Engineer: The surface this nanobody covers is a patch of helices and adjoining loops on a co-chaperone DjlA N-terminal domain-containing protein from the Bacteroidota/Chlorobiota group.

The target sequence is: MSNELLNKAVSTCFAKIARVDGSIGKEEIDIMNSSDFLKKYKNGNIESIDTSNFFNKIQGEFGSVMKEKLDDEEKKEFIYELVSLIKADNKVHDHEFFLLGHIANSIGFSPTRVAEIINEKGLDSSKTTGWFSWLFG

The starting binder is: QVQLQESGGGLVQAGGSLRLSCAASGYGVRGLVMAWYRQAPGKEREFVAAINRSGSESYADSVKGRFTISRDNAKNTVYLQMNSLKPEDTAVYYCAAIPQTQTYWNFYWGQGTQVTVSS

In silico complex, binder last:
């Protein structure tokens, strides 16, 4: 039961981030289908996951189970994979930044911690003026 | 901490216009990232528009060309001008803000203002 909730929480976060304007792009689908991290936590078909009530769930049971059950390395990988997904379509939307912030907050990662993970994993953001600009001004 | 107060909602006929306001007050209100979200009955809260610290605007596809977000920094207020309203725009509209801090995430939501578009 707790593993099922963890899997659902992780998968729903990926689905919510990937749904720019309500649909998931091909590049995001390819990234998610090839992610060894996501395969560990997948809960059914990502394209069909119900993301209703996401903000309530991330502030409640989804955030709680991820914070409790993911260790520090898994939390870092989780955030890294979400950031990689945000960059996949070469469009960075302000609402993806809001969503990432909610997810990071739910597992106890500050904005600075997210920035450290991005740098540590070698993500280059030289052309992503949107969400990096929001984070670092 | 930041307090957000929406106003300007109401009942309007399809094709009409409304202007929503969201006044921000409290510590750290300058240079906030501000956004509008909406929630129709039985649906999830969805993104409408945002304006970042530099004044750059972004919009959901469903409202592009009809809605305009703007900011008056002197009043710490953001606006949502909604033109050519359709019945599917009926929702509670929420103002949201993310303060500029590197140590924690503080997400602020207003109470919401109802917009009802009749056919």

Analyst: Every structure and binding outcome here is computed, with nothing measured in an assay. Residues are numbered sequentially along each chain, not by an antibody scheme.

Engineer: Is the A50N mutant, in CDR2, a stronger or weaker binder than the start?

Analyst: Neither; it is predicted to bind equivalently. Ala50 only grazes the target's Asp94, whereas Asn50 rests against it and forms a hydrogen bond. That bond may just repay the cost of taking an amide out of water. The start remains the running best.

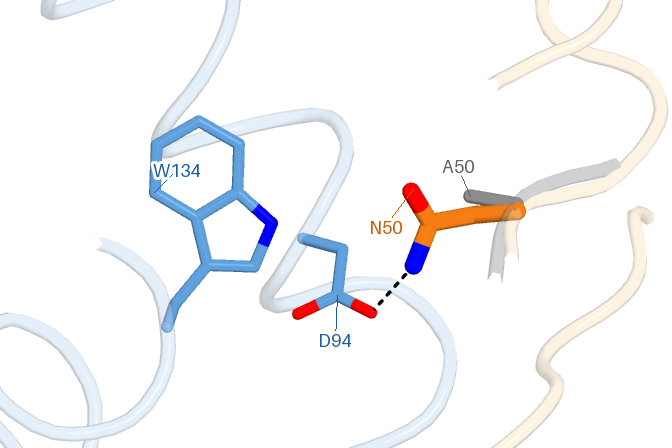
A50N beside target Asp94 and Trp134, with the old side chain gray, the new one orange and target residues blue. The close-ups each come from a single predicted structure, whose polar contacts are dashed; the text counts only contacts that most of the models share.

Engineer: Is R53Y, also in CDR2, harmful or helpful to the complex?

Analyst: Helpful, by prediction, and it becomes the running best. Arg53 brushes the target's Gly137, while Tyr53 has no lasting contact. Elsewhere, binder Tyr37 gains a hydrogen bond to target His95, so the effect may be indirect; the tyrosine's own contacts don't explain it.

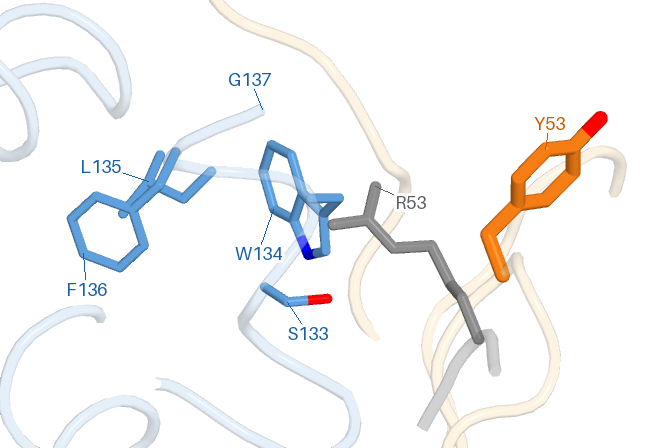
R53Y with the target stretch from Ser133 to Gly137.

Engineer: Is Q100V, in CDR3, bad news for binding?

Analyst: Yes, predicted binding suffers, so Gln100 stays. Glutamine lies against the target's Trp134, and valine reaches Leu135 as well. However, binder Tyr37 loses its hold on target His95, and binder Trp105 leaves target Val114. Those losses may outweigh the added hydrophobic contact.

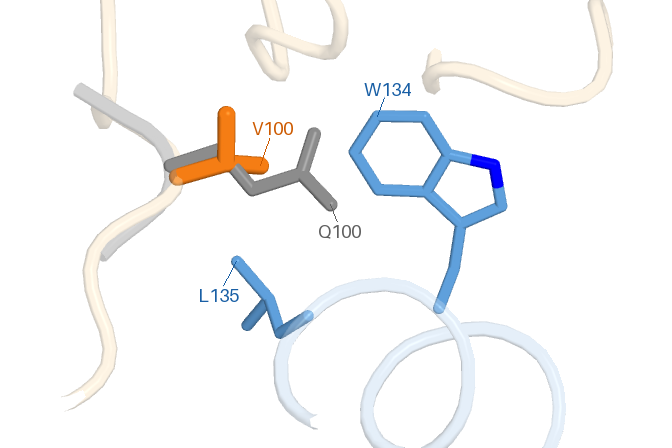
Q100V beside target Trp134 and Leu135.

Engineer: Imagine a mutant that differs from the running best only by V33I, in CDR1. How would its affinity compare?

Analyst: Its predicted affinity is lower, and Val33 is kept. Valine touches the target's Trp131 and Trp134, isoleucine only Trp134. Binder Tyr53 gains a hydrogen bond to that residue's backbone, but CDR3 loses contact with target Val114 and Phe98. The extra carbon may crowd a close fit.

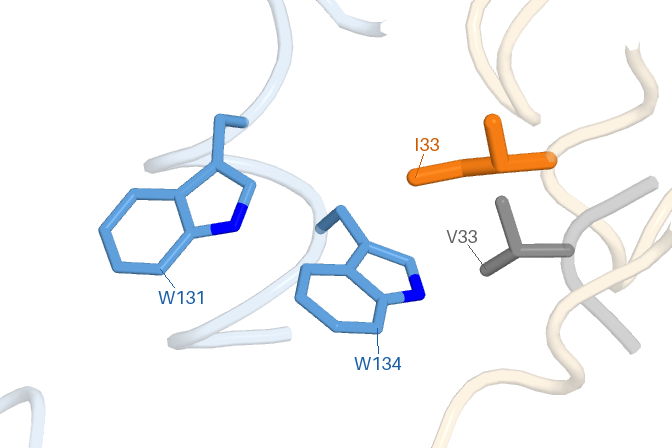
V33I with target Trp131 and Trp134.

Engineer: Which better describes the CDR3 mutant I98Q/Q102G, stronger or weaker?

Analyst: Far weaker, as modelled, and it is dropped. In the running best, Ile98 sits against the target's Phe98 and Trp131, and the Gln102 backbone hydrogen-bonds to target Thr112. The mutant cannot be placed reliably, so its contacts are unknown. A polar amide among aromatic rings could hurt, as could a glycine loosening the loop, but their effects can't be separated.

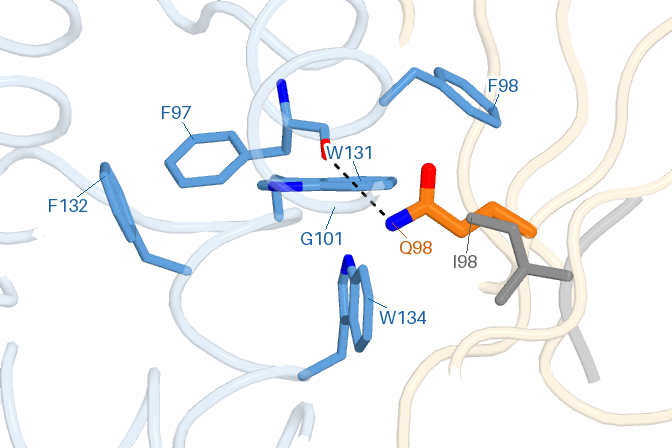
I98Q among target residues including Phe97, Phe98 and Trp131.

Engineer: Does W105F, in CDR3, help or harm the complex?

Analyst: It is predicted to harm it severely, so Trp105 stays. The tryptophan nestles among the target's Gly101, Ala104, Asn105, Ser110, Pro111, Val114 and Phe132, and hydrogen-bonds to the backbone of target Phe109. With phenylalanine, no trustworthy binding arrangement emerges. Its ring is smaller and lacks the indole NH, which suggests that being aromatic is not enough here.

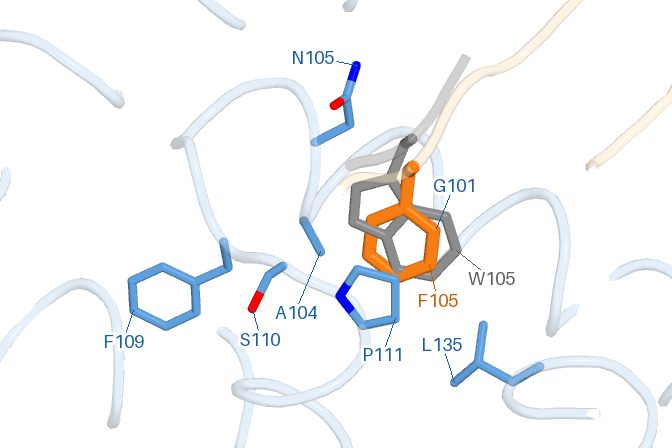
W105F with target residues including Gly101, Asn105, Phe109 and Pro111.

Engineer: Does S58A/F107L spell trouble for binding?

Analyst: Yes, computed binding falls, and neither substitution is kept. In CDR2, Ala58 lacks the hydroxyl with which serine hydrogen-bonds to the target's Asp94. In CDR3, Leu107 holds target His102 and Asn105 but gives up Phe98 and Gly101, which phenylalanine also covers. Other contacts around target Phe98 rearrange, and either substitution could be responsible.

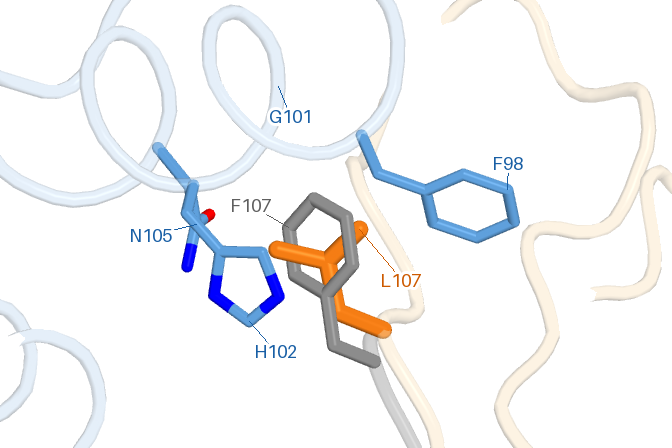
F107L beside target Phe98, Gly101, His102 and Asn105.

Engineer: Suppose the running best takes on Q102R/T103D, in CDR3. What happens to affinity?

Analyst: Predicted affinity is far higher, making this the running best. Arg102 preserves the backbone bonding to the target's Thr112 and adds a hydrogen bond to the backbone of target Leu135. Asp103, like threonine, only skims target Ser110 and Pro111, while binder Tyr37 loses target His95. The new bond may help secure the loop, but neither substitution can take the credit alone.

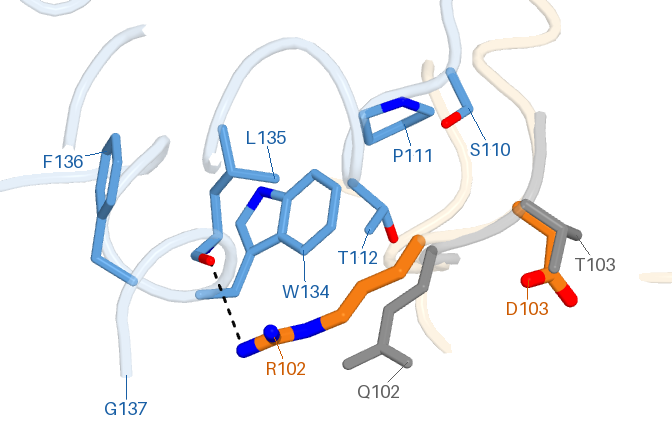
Q102R/T103D with target residues including Ser110, Pro111, Thr112 and Leu135.

Engineer: Is Q100Y/R102S a stronger or weaker binder than that?

Analyst: A much weaker one in the prediction, so it is set aside. Tyr100 meets the target's Trp134 as glutamine does. Ser102 retains the bonding to target Thr112 but not to Leu135. Binder Ala50 and Asn52 also come away from target Trp131, and binder Arg45 from target Phe55. The bulky ring, the lost bond or both may be at fault.

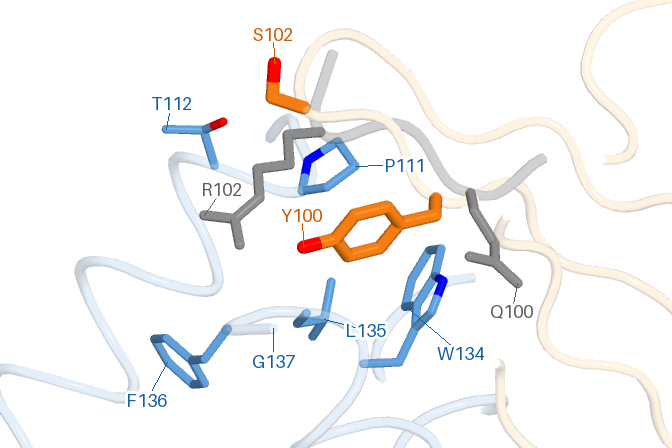
Q100Y/R102S with target residues including Thr112, Trp134 and Leu135.

Engineer: Is E57P/Q100V harmful or helpful?

Analyst: Helpful to modelled binding, and both substitutions join the running best. In CDR2, Pro57 lightly touches the target's Trp134, where glutamate has no stable contact. The binder shifts, and position 100 trades target Trp134 for Leu135 and Phe136, suitably hydrophobic partners for valine. Binder Val33, Phe47 and Ala50 gain target Phe98, though some contact with target Trp131 goes. Since Q100V alone lowers predicted binding in the earlier background, its value probably depends on its neighbours, or the proline offsets it.

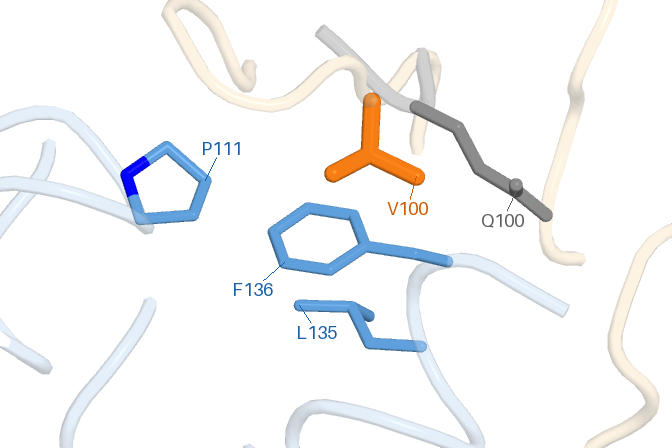
Q100V near target Pro111, Leu135 and Phe136, with the old binder laid onto the new pose.

Engineer: Is S58K, in CDR2, bad news?

Analyst: No, good news: predicted binding rises, and Lys58 is carried forward. Serine hydrogen-bonds to the target's Asp94, whereas lysine forms a salt bridge with it and also lies along target Trp134. A positive tip on a long hydrocarbon stem plausibly suits an acid next to an aromatic ring. Binder Ser54 also gains a backbone hydrogen bond with target Gly137.

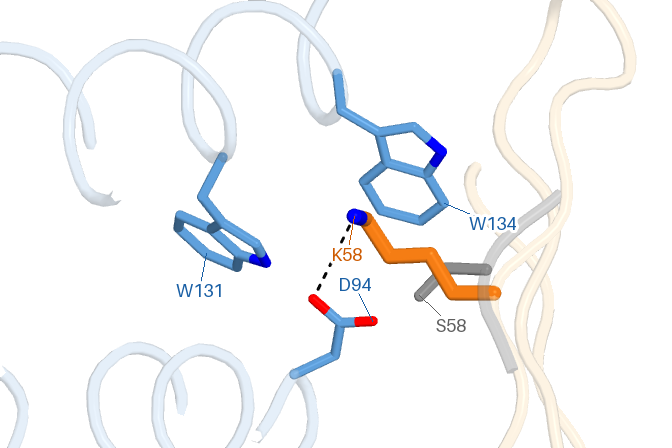
S58K with target Asp94, Trp131 and Trp134.

Engineer: Picture the running best with only R102P changed. How does affinity compare?

Analyst: Expected affinity is roughly unchanged, and Arg102 stays. Both residues bond through the backbone to the target's Thr112 and lean on its Phe136. Proline has neither a charge nor a backbone NH, so in this pose the carbonyl appears to do the hydrogen bonding.

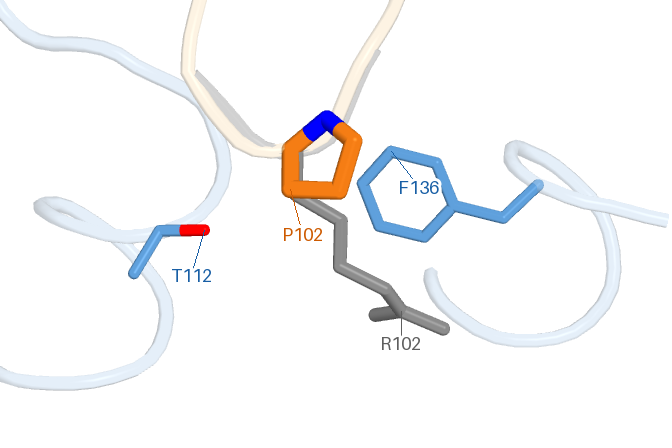
R102P beside target Thr112 and Phe136.

Engineer: Which describes S56F/W105Q, stronger or weaker?

Analyst: Weaker, by prediction, so the running best stands. In CDR2, Phe56 keeps serine's backbone hydrogen bond to the target's Trp134. Gln105 exchanges the tryptophan's broad packing for a backbone hydrogen bond to target Asn105, and binder Arg102 parts from target Thr112 and Phe136. Given W105F, losing the indole is the likelier cause, though Phe56 may contribute.

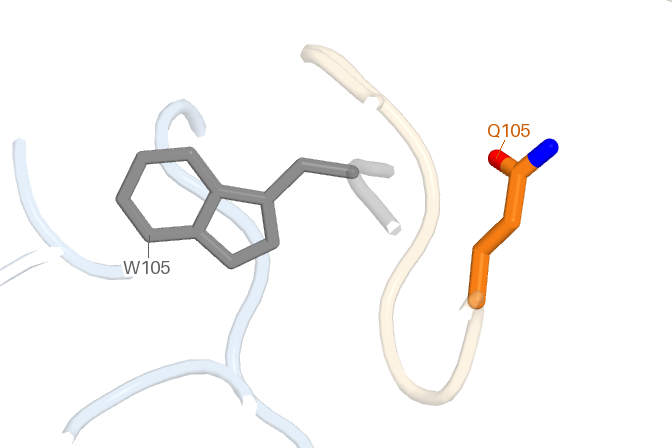
W105Q with the old binder laid onto the new pose and no target residue near enough to be drawn.

Engineer: Does S56N help or harm?

Analyst: Neither; it is computed to be roughly neutral, and Ser56 remains. Asparagine makes the same backbone hydrogen bond to the target's Trp134. A main-chain contact probably cares little which small polar side chain is attached.

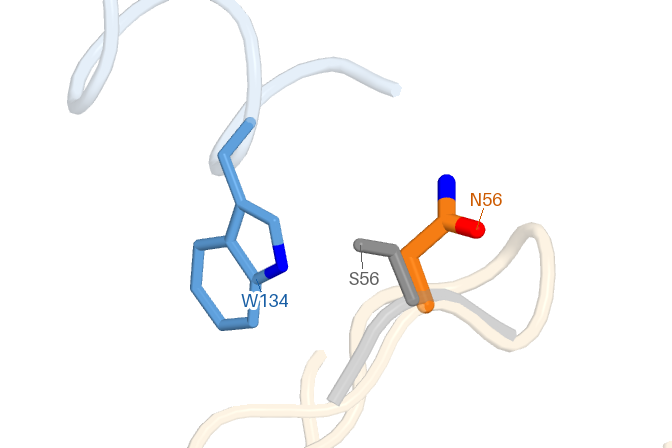
S56N beside target Trp134.

Engineer: Is D103T/F107E, in CDR3, bad news for binding?

Analyst: Yes, predicted binding suffers greatly, and both are left out. Position 103 stays at the fringe, near the target's Ser110. Glu107 hydrogen-bonds to target Gln59 and His102 but loses the phenylalanine's packing against Gly101 and Asn105. Binder Trp105 also loses its bond to target Phe109. A carboxylate probably substitutes poorly for a ring on this helix, although D103T may share the blame.

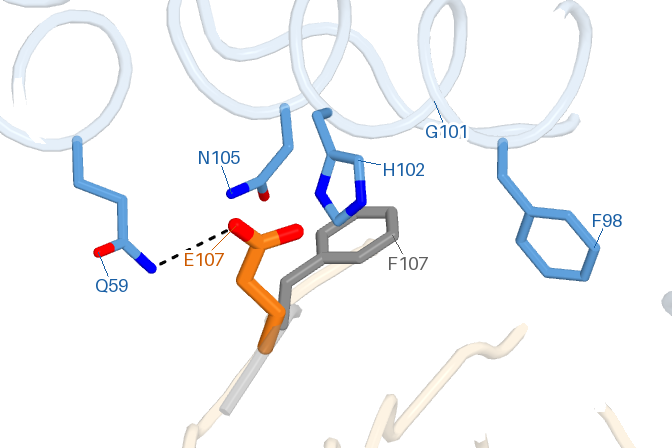
F107E with target Gln59, Phe98, Gly101, His102 and Asn105.

Engineer: Imagine K58S/R102P on the running best. Where would affinity stand?

Analyst: Lower, as modelled, so neither is adopted. Ser58 has a hydrogen bond to the target's Asp94 in place of the salt bridge, and no longer reaches target Trp134. Pro102 maintains arginine's contacts with target Thr112 and Phe136. Because R102P alone is neutral, losing the lysine is the likely cause.

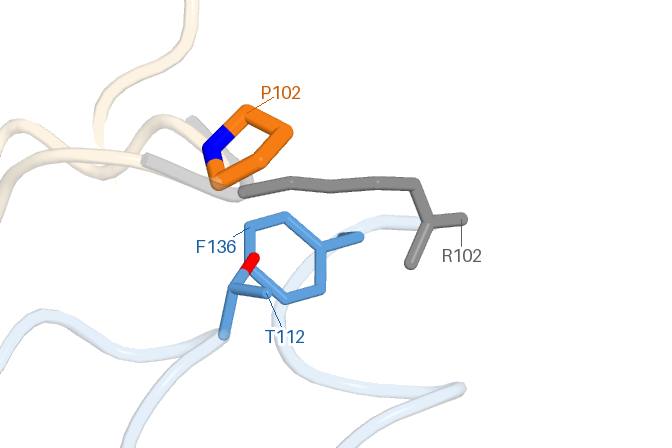
R102P with target Thr112 and Phe136.

Engineer: Is the CDR3 mutant T101S stronger or weaker?

Analyst: Neither; predicted binding is equivalent, and Thr101 stays. Both side chains make only glancing contact with the target's Pro111 and Phe136, so threonine's methyl group seems to add little.

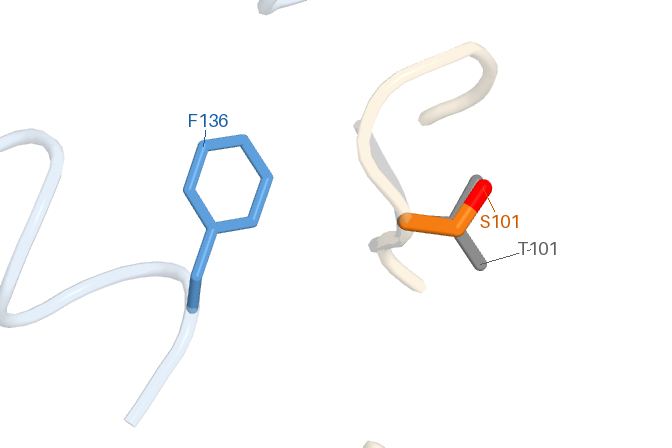
T101S beside target Phe136.

Engineer: Is Y53R harmful or helpful?

Analyst: Neither; the prediction is about neutral, and Tyr53 is retained. Tyrosine brushes the target's Gly137, and arginine brushes Phe136 too. Binder Ser54 loses its bond to target Gly137, and binder Val100 its contact with Phe136, at no apparent cost. The earlier advantage of tyrosine therefore seems to depend on the background.

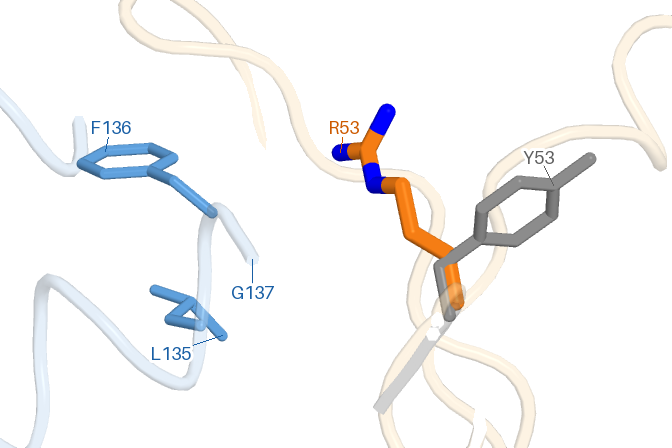
Y53R near target Leu135, Phe136 and Gly137.

Engineer: Which design ranks highest overall?

Analyst: The one carrying R53Y/E57P/S58K/Q100V/Q102R/T103D. It is predicted to bind far better than the start, with a confidently modelled interface.

Its sequence is: QVQLQESGGGLVQAGGSLRLSCAASGYGVRGLVMAWYRQAPGKEREFVAAINYSGSPKYADSVKGRFTISRDNAKNTVYLQMNSLKPEDTAVYYCAAIPVTRDYWNFYWGQGTQVTVSS

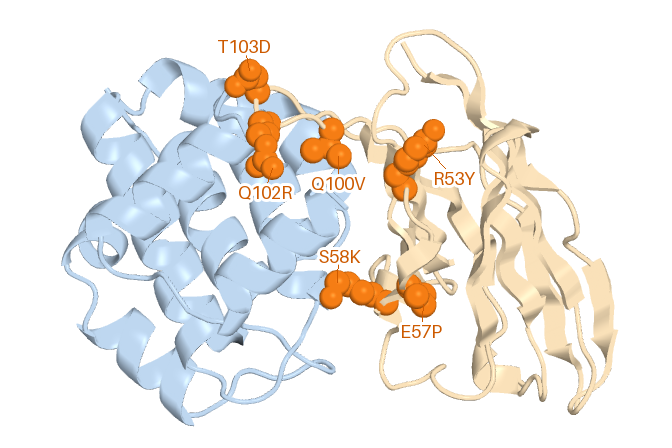
The whole final complex, with the target pale blue, the binder pale orange and side chains that differ from the start as orange spheres.

Engineer: So what does this target want from a binder?

Analyst: The predictions favor a hydrophobic CDR3 face: tryptophan at 105 against the target's helix and loop from Gly101 to Val114, phenylalanine at 107 over target Gly101, His102 and Asn105, and isoleucine at 98 on target Phe98. The evidence is most direct for Trp105, since the others change only in paired substitutions.

They also favor lysine at binder position 58, spanning target Asp94 and Trp134, and a compact valine at 33 beside that tryptophan. Binder position 102 supplies backbone bonding to target Thr112, with arginine or proline serving in the final pose, and valine at 100 is favored only alongside other substitutions. In the framework, Glu44 pairs with target Lys16, and Tyr37, Arg45 and Trp109 surround target Phe55, though no mutant tests them.

Binder positions 53, 56 and 101 tolerate the single substitutions made on the final design. The predictions argue against replacing Trp105, enlarging Val33 or shortening Lys58 and, less certainly, against putting polar or charged side chains at 98 and 107.